# Mutating a minibinder against CheW

The target is CheW, the positive regulator of CheA protein activity, from Desulfurella.

Target sequence: MQDADYTQAVGFNLENETYGIDILNVSEIIKPINITFIPNTQDFVLGVINLRGKIIPTVDLNKKFFDKFKDITQDSRIIVVSMQENTVGFLVDNIKKIYNIDKESIENSPETVNENVQKYIKGVGKLDEALIILLDVDTILKEGGYKS

Starting binder: PDYTLKGVQKLAKESKNLKDFIKKAKELGYVPVVHAEDGENDSFLVFPPEGRAIYLIEAKNGKIYSAKNEKDP

Co-folded model of the target and the binder:
């Protein structure tokens, strides 16, 4: 059990902003591997990956949040996220580091942000040199990564 | 503790195996995250508690054979 006034998040980039996912929800971080296309899925669902026999839907967060595809580069990573029975891979532009975020520093997202994007944001944490946008993984997972 | 590449390589060399390395790394404040794991060929991303380095620790059948920066500068 975490006993601190802090939470740890894996920091990563989408576009030029820093996002974070609670480390407790991250099962692994891999380089992009072959993604198998699955028909009749939403456009932000790239397909599925096979991790040791487990079939995991992979979502392009740039497409989901900003309606943009970005090329996969050497810096791209897939963050595999698990909550209870749901597992999904998030394709991101790069991995930065683990941030320790003071829970008391976390504020609501700016009110001017589009509400469709806001529902996926748990809050905004303040770091010495930057802000980190904390994603609400549970809400993202409940929408499903793809449809068959 | 020395959180540079040399420091993590020394820790890897001093560890009996991957499991021992992960235990010691956690005690020193590193955050290890699975990178690949199939039981025979396993690897972890290892985040030091400070700085921007990300280390890749690779093992075969539990024996570490590589400790390096995850990305070349």
């Amino acid at each position: 059990m975490q006993d601190a006034d802090y939470t740890q998040a894996v920091g990563f980039n989408l576009e030029n902003e820093t996002y974070g996912i609670d480390i407790l929800n991250v099962s692994e971080i891999i380089k992009p591997i072959n993604i198998t296309f699955i028909p009749n899925t939403q456009d932000f669902v790239l397909g599925v990956i096979n991790l040791r026999g487990k079939i995991i839907p992979t979502v392009d967060l740039n497409k989901k949040f900003f309606d943009k595809f970005k090329d996969i580069t050497q810096d791209s990573r897939i963050i595999v996220v698990s909550m209870q029975e749901n597992t999904v891979g998030f394709l991101v532009d790069n991995i930065k580091k683990i941030y320790n975020i003071d829970k008391e520093s976390i504020e609501n997202s700016p009110e001017t942000v589009n509400e469709n994007v806001q529902k996926y944001i748990k809050g905004v944490g303040k770091l010495d040199e930057a802000l980190i946008i904390l994603l609400d993984v549970d809400t993202i997972l409940k929408e499903g990564g793809y449809k068959s | 503790p020395d959180y540079t590449l040399k420091g993590v390589q020394k820790l890897a060399k001093e560890s009996k195996n991957l499991k021992d390395f992960i235990k010691k790394a956690k005690e020193l404040g590193y955050v290890p995250v699975v990178h690949a794991e199939d039981g025979e060929n396993d690897s972890f991303l290892v985040f030091p508690p400070e700085g921007r380095a990300i280390y890749l620790i690779e093992a075969k059948n539990g024996k570490i054979y590589s400790a390096k920066n995850e990305k070349d500068p």

Every structure and every change in binding here is a computational prediction, unconfirmed by measurement.

## Trial 1: E70L

We begin with the starting binder as our reference. Its loop residue E70 forms a salt bridge with target R77, and E70L replaces that acid with a hydrophobic side chain.

Computed binding goes down sharply, and the binder can no longer be placed on CheW with confidence. The likely reason is that leucine offers the arginine no opposite charge.

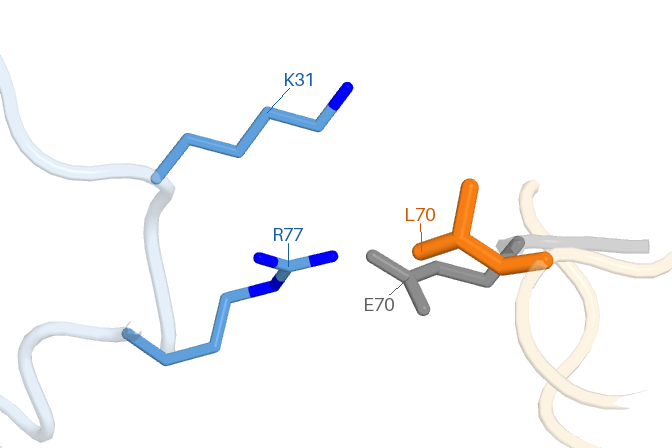
E70L laid onto the reference pose, with the old side chain in gray, the new one in orange, and target K31 and R77 in blue. These views use one predicted model apiece and draw its polar contacts as dashes; the text counts only contacts that most of the models share.

## Trial 2: L45F

On the binder's second strand, L45 rests against target I29. L45F keeps the position hydrophobic and adds an aromatic ring.

The mutation is predicted to be very damaging. No reliable complex emerges, perhaps because the ring is too bulky for the space beside I29.

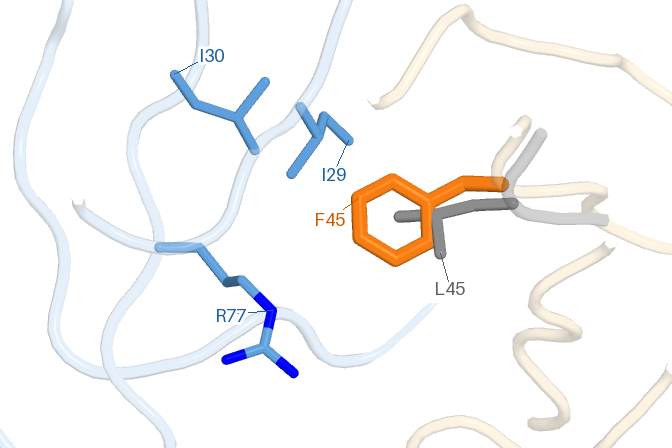
L45F with target I29, I30 and R77.

## Trial 3: E37G

Now take E37, on the binder's first strand, which only grazes target R52. E37G removes its side chain.

Predicted affinity decreases steeply, and the binding mode becomes uncertain. So light a contact hardly explains this, though glycine may loosen the strand while giving up a longer-range attraction to the arginine.

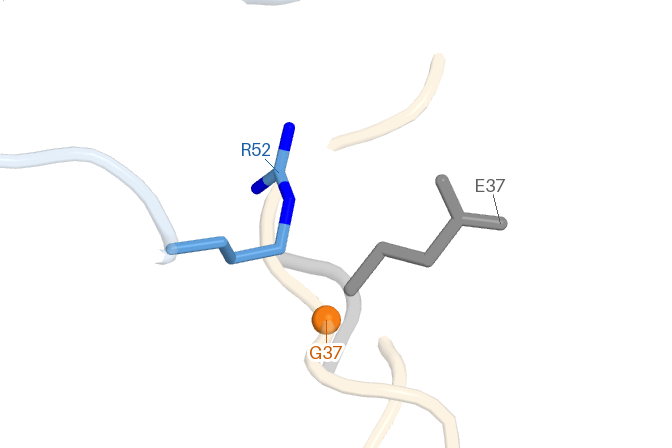
E37G laid onto the reference pose, beside target R52.

## Trial 4: H35M

On the same strand, H35 hydrogen-bonds to the backbone of target I29 and lies against target I30. H35M trades its ring for a flexible, nonpolar chain.

This variant is predicted to bind more weakly, with no well-defined position on the target. Methionine cannot make histidine's side-chain hydrogen bond, which probably accounts for the loss.

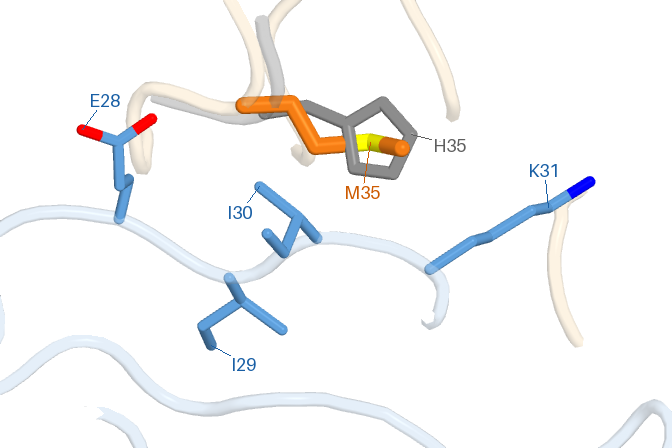
H35M overlaid on the reference pose, with target E28, I29, I30 and K31.

## Trial 5: V33I

Binder V33, also on the first strand, touches target E28 and I29. V33I lengthens it by one carbon.

Computed binding goes up, and this variant becomes the reference. I33 keeps both contacts and reaches target V26, although binder V31 loses touch with target I23. Isoleucine seems to fill the space better while preserving the branched shape that suits a strand.

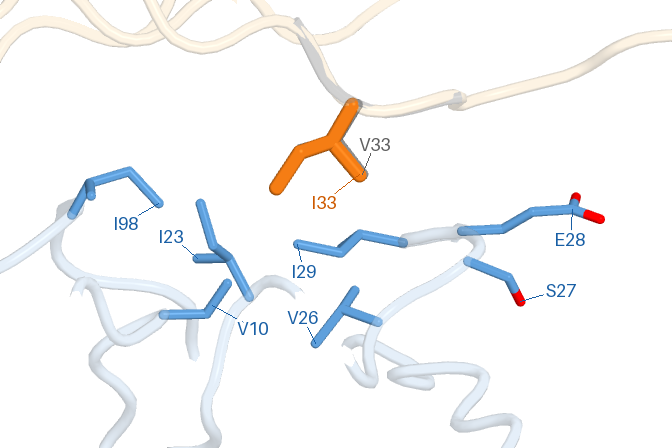
V33I among target I23, V26, E28 and I29.

## Trial 6: I54L

In a binder loop, I54 leans on target I95. I54L keeps the size of the side chain and moves its branch point.

The swap is computed to be highly unfavorable, leaving no dependable bound arrangement. Since both residues are hydrophobic, we might infer that the fit against I95 depends on shape.

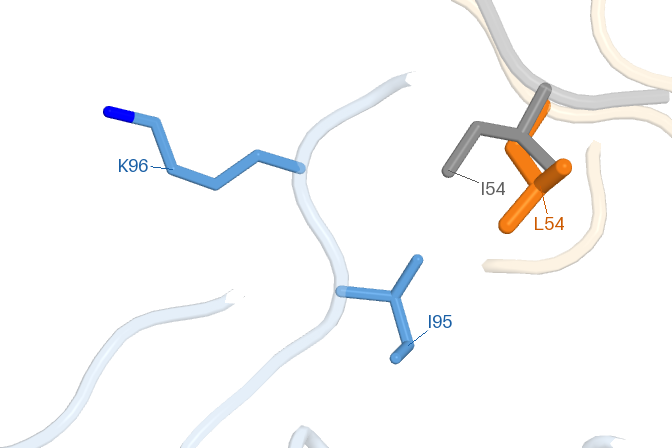
I54L beside target I95 and K96.

## Trial 7: K71R

Binder loop residue K71 makes a salt bridge with target D75. K71R presents the same charge on a broader, flatter group.

Predicted affinity decreases greatly, and the binder's placement is unresolved. Arginine could in principle keep the bridge, so the contacts leave this unexplained. One possibility is repulsion from target R77, which lies near K71 in the starting complex.

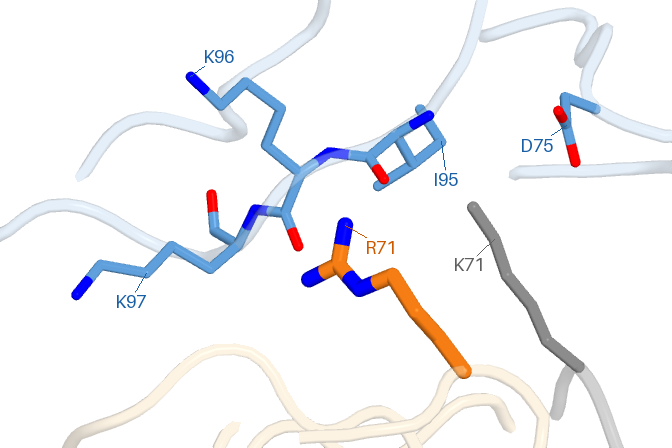
K71R laid onto the reference pose, with target D75, I95, K96 and K97.

## Trial 8: L45S

We return to binder L45 and its contact with target I29. L45S makes the side chain small and polar.

The variant is predicted to bind far more weakly, with no convincing docked structure. Serine presumably leaves I29 poorly covered. Taken with L45F, this suggests a need for a nonpolar side chain of about leucine's size.

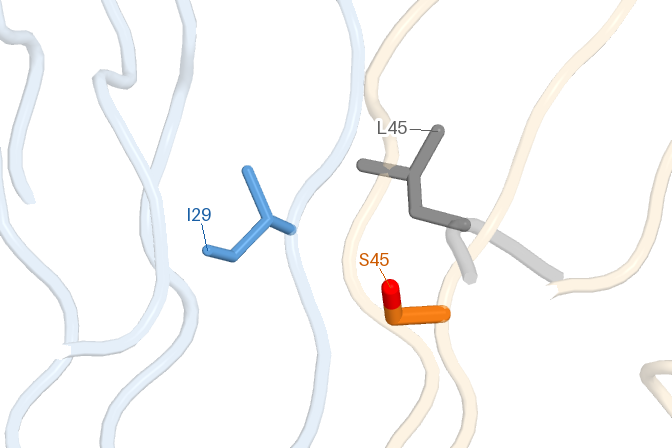
L45S next to target I29.

## Trial 9: F47V+K71A

Here two mutations come together. F47V shrinks a second-strand residue that lies across target I95, K97 and I98, and K71A trims the lysine paired with target D75.

Computed binding goes down a long way. The binder sits differently, with V47 against target I23 and A71 making no lasting contact. Losing the ring, the salt bridge or both could be responsible; this trial cannot separate them.

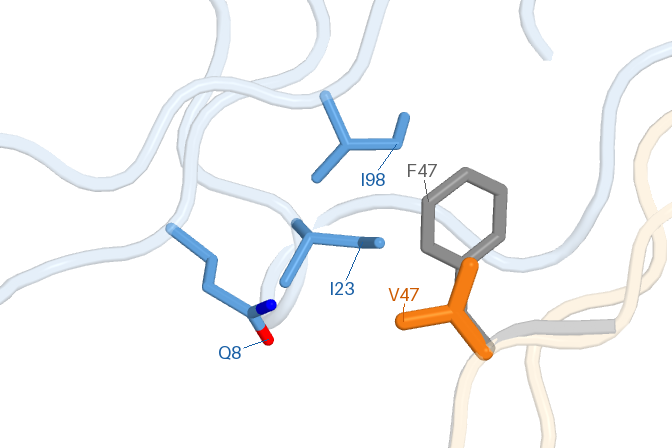
F47V with the two binders overlaid, showing target Q8, I23 and I98.

## Trial 10: V34K

On the binder's first strand, V34 touches target E28 and shares a backbone-to-backbone hydrogen bond with target I29. V34K introduces a long, positively charged side chain.

The mutation is predicted to be advantageous, so it joins V33I in the reference. K34 retains both interactions, but comes near the like charge of target R52, and a backbone hydrogen bond between binder E37 and that arginine disappears. Attraction to the acidic E28 may outweigh these costs, although no salt bridge appears.

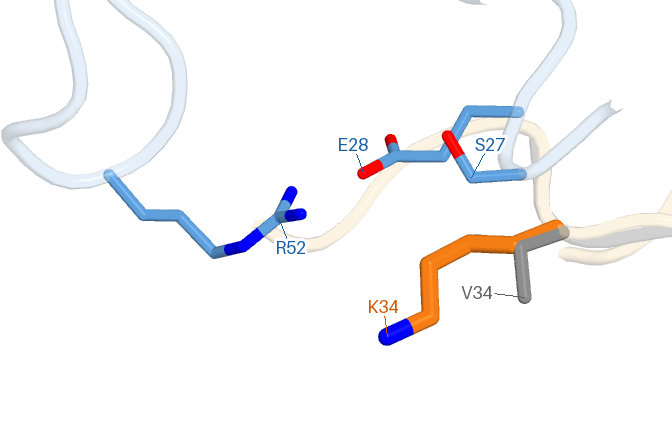
V34K with target S27, E28 and R52.

## Trial 11: E70G

Back in the binder's final loop, E70 still pairs with target R77. E70G takes the side chain away.

This is computed to be strongly unfavorable. G70 scarcely reaches R77, and binder H35 loses its packing against target I30. Leucine and glycine are very different replacements, so the missing negative charge is the simplest shared explanation.

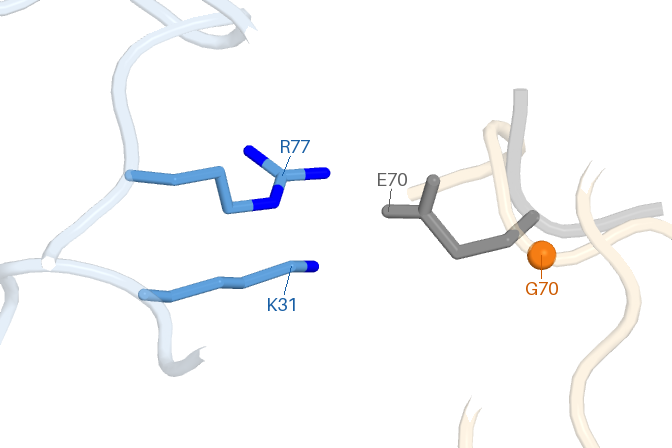
E70G near target K31 and R77.

## Trial 12: P73Q

At the binder's C-terminus, P73 has no persistent contact with the target. P73Q exchanges its rigid ring for a flexible, polar side chain.

Predicted affinity increases, and we carry P73Q forward in the reference. Q73 just brushes target K31, too little to explain the gain clearly. Removing proline may let the tail settle more comfortably.

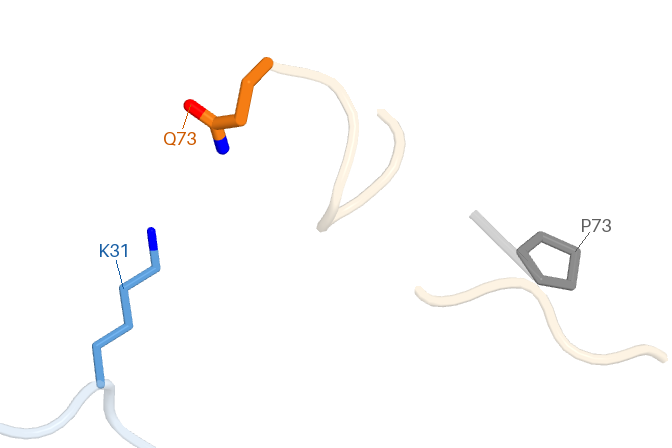
P73Q with the two binders overlaid, beside target K31.

## Trial 13: F47Y

Binder F47 spans target I95, K97 and I98. F47Y keeps its ring and adds a hydroxyl.

The variant is predicted to bind much more weakly. Y47 holds on to K97 and I98 but loses I95. Elsewhere, binder I33 gains contact with target I23, and binder K34 moves close to the like-charged target R52. The hydroxyl may fit poorly in this largely nonpolar patch and displace the ring.

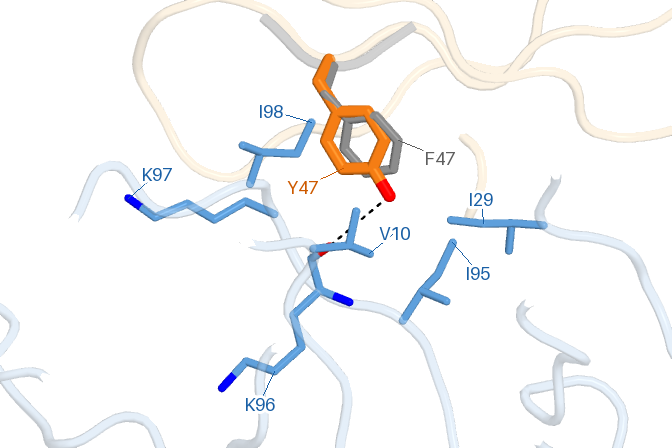
F47Y among target I29, I95, K97 and I98.

## Trial 14: E37L+F47K

In the current reference, binder E37 lies against target R52 and forms a salt bridge with it, while binder F47 covers target I95, K97 and I98. E37L+F47K removes a charge at the first site and adds one at the second.

The pair is predicted to be severely damaging, and no trustworthy complex results. Leucine cannot keep the bridge, and lysine would face isoleucines and another positive charge. Either change could be the cause.

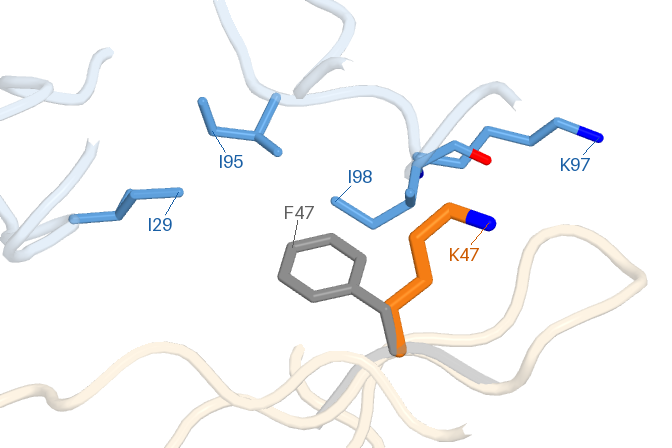
F47K laid onto the reference pose, with target I29, I95, K97 and I98.

## Trial 15: F47M

F47M replaces the binder's ring over target I95, K97 and I98 with a flexible hydrophobic chain.

Computed binding goes down markedly, and where the binder sits becomes unclear. Methionine probably lacks the broad, rigid face needed to cover this patch.

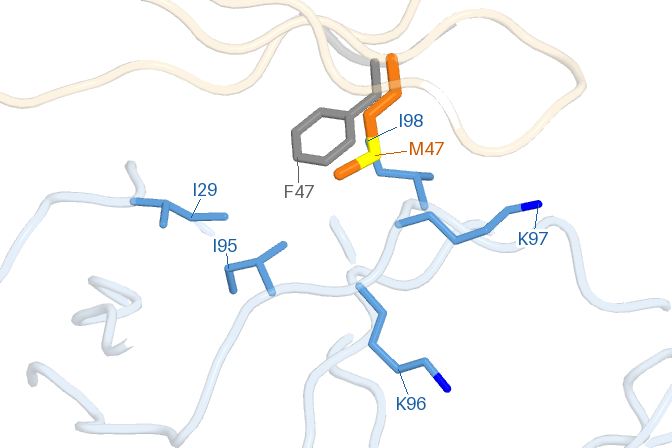
F47M with target I29, I95, K97 and I98.

## Trial 16: F47L

F47L offers the same target patch, I95, K97 and I98, a compact, branched side chain in place of the ring.

Predicted affinity decreases by a wide margin, with no clear bound orientation. Alongside the other replacements, this suggests that the position needs both the flat shape and the nonpolar character of phenylalanine.

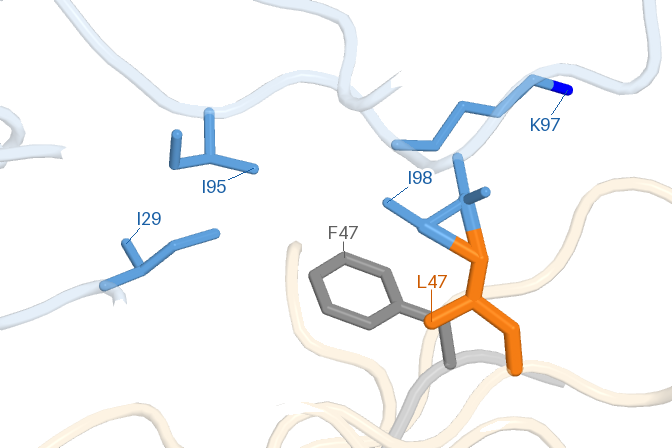
F47L beside target I29, I95, K97 and I98.

## Trial 17: D42K+R52D

D42K+R52D reverses two binder charges. D42, on the second strand, has no stable target contact, and the binder's own R52, in a loop, lightly touches target K96.

This variant is predicted to bind much more tightly and becomes the reference. D52 forms a salt bridge with target K97, while K42 still has no regular partner. Binder Q73 now rests against target K31, and binder K34 lies near the like charge of target R52. Putting an acid beside the target's lysines plausibly drives the gain, but neither mutation is tested alone.

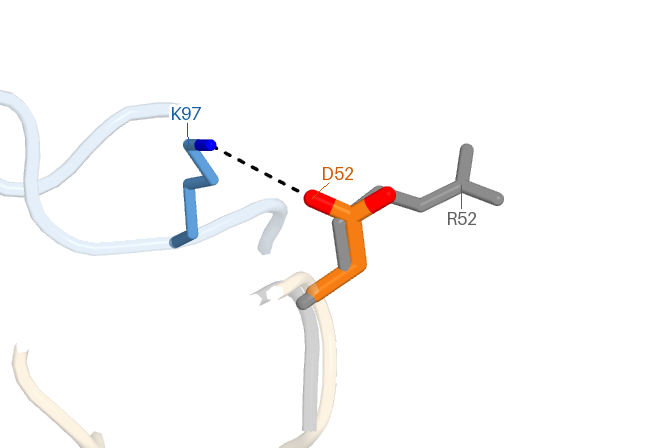
Binder mutation R52D with target K97.

## V33I+V34K+D42K+R52D+P73Q: what the predictions favor

The best design overall carries these five mutations and is predicted to bind far more tightly than the start, in a confidently modelled complex.

Final binder: PDYTLKGVQKLAKESKNLKDFIKKAKELGYVPIKHAEDGENKSFLVFPPEGDAIYLIEAKNGKIYSAKNEKDQ

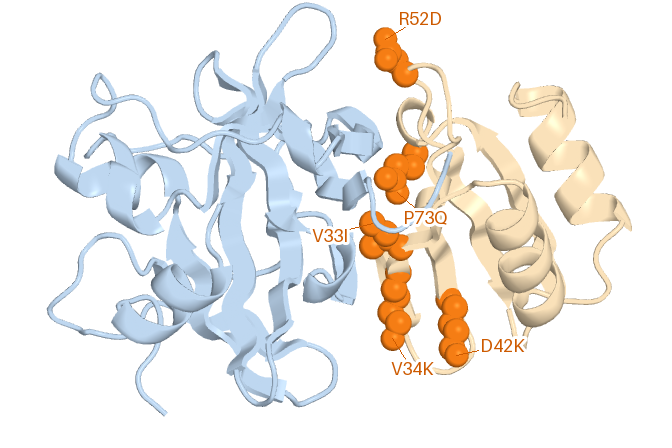
The whole final complex, with CheW in pale blue, the binder in pale orange and the side chains that differ from the start as orange spheres.

So what does CheW want? The predictions favor a binder strand running along target E28, I29 and I30, held by hydrogen bonds from the backbone of binder position 34 and from H35. On that strand they prefer isoleucine to valine at 33, and lysine to valine at 34.

Next to it, they favor closely fitted hydrophobic side chains: L45 on target I29, I54 on target I95, and F47 across target I95, K97 and I98. Binder V31 also meets target I98, though no trial varies it.

Around this core, they favor acids facing the target's basic residues: binder E37 with target R52, binder E70 with target R77, and binder D52, tested only together with K42, with target K97. In the binder's tail, lysine is preferred to arginine at 71, and glutamine to proline at 73.

The changes to avoid, by these predictions, are removing the acids at binder positions 37 and 70, giving up the H35 hydrogen bond, and reshaping positions 45, 47 or 54, where even conservative mutations carry a large computed cost.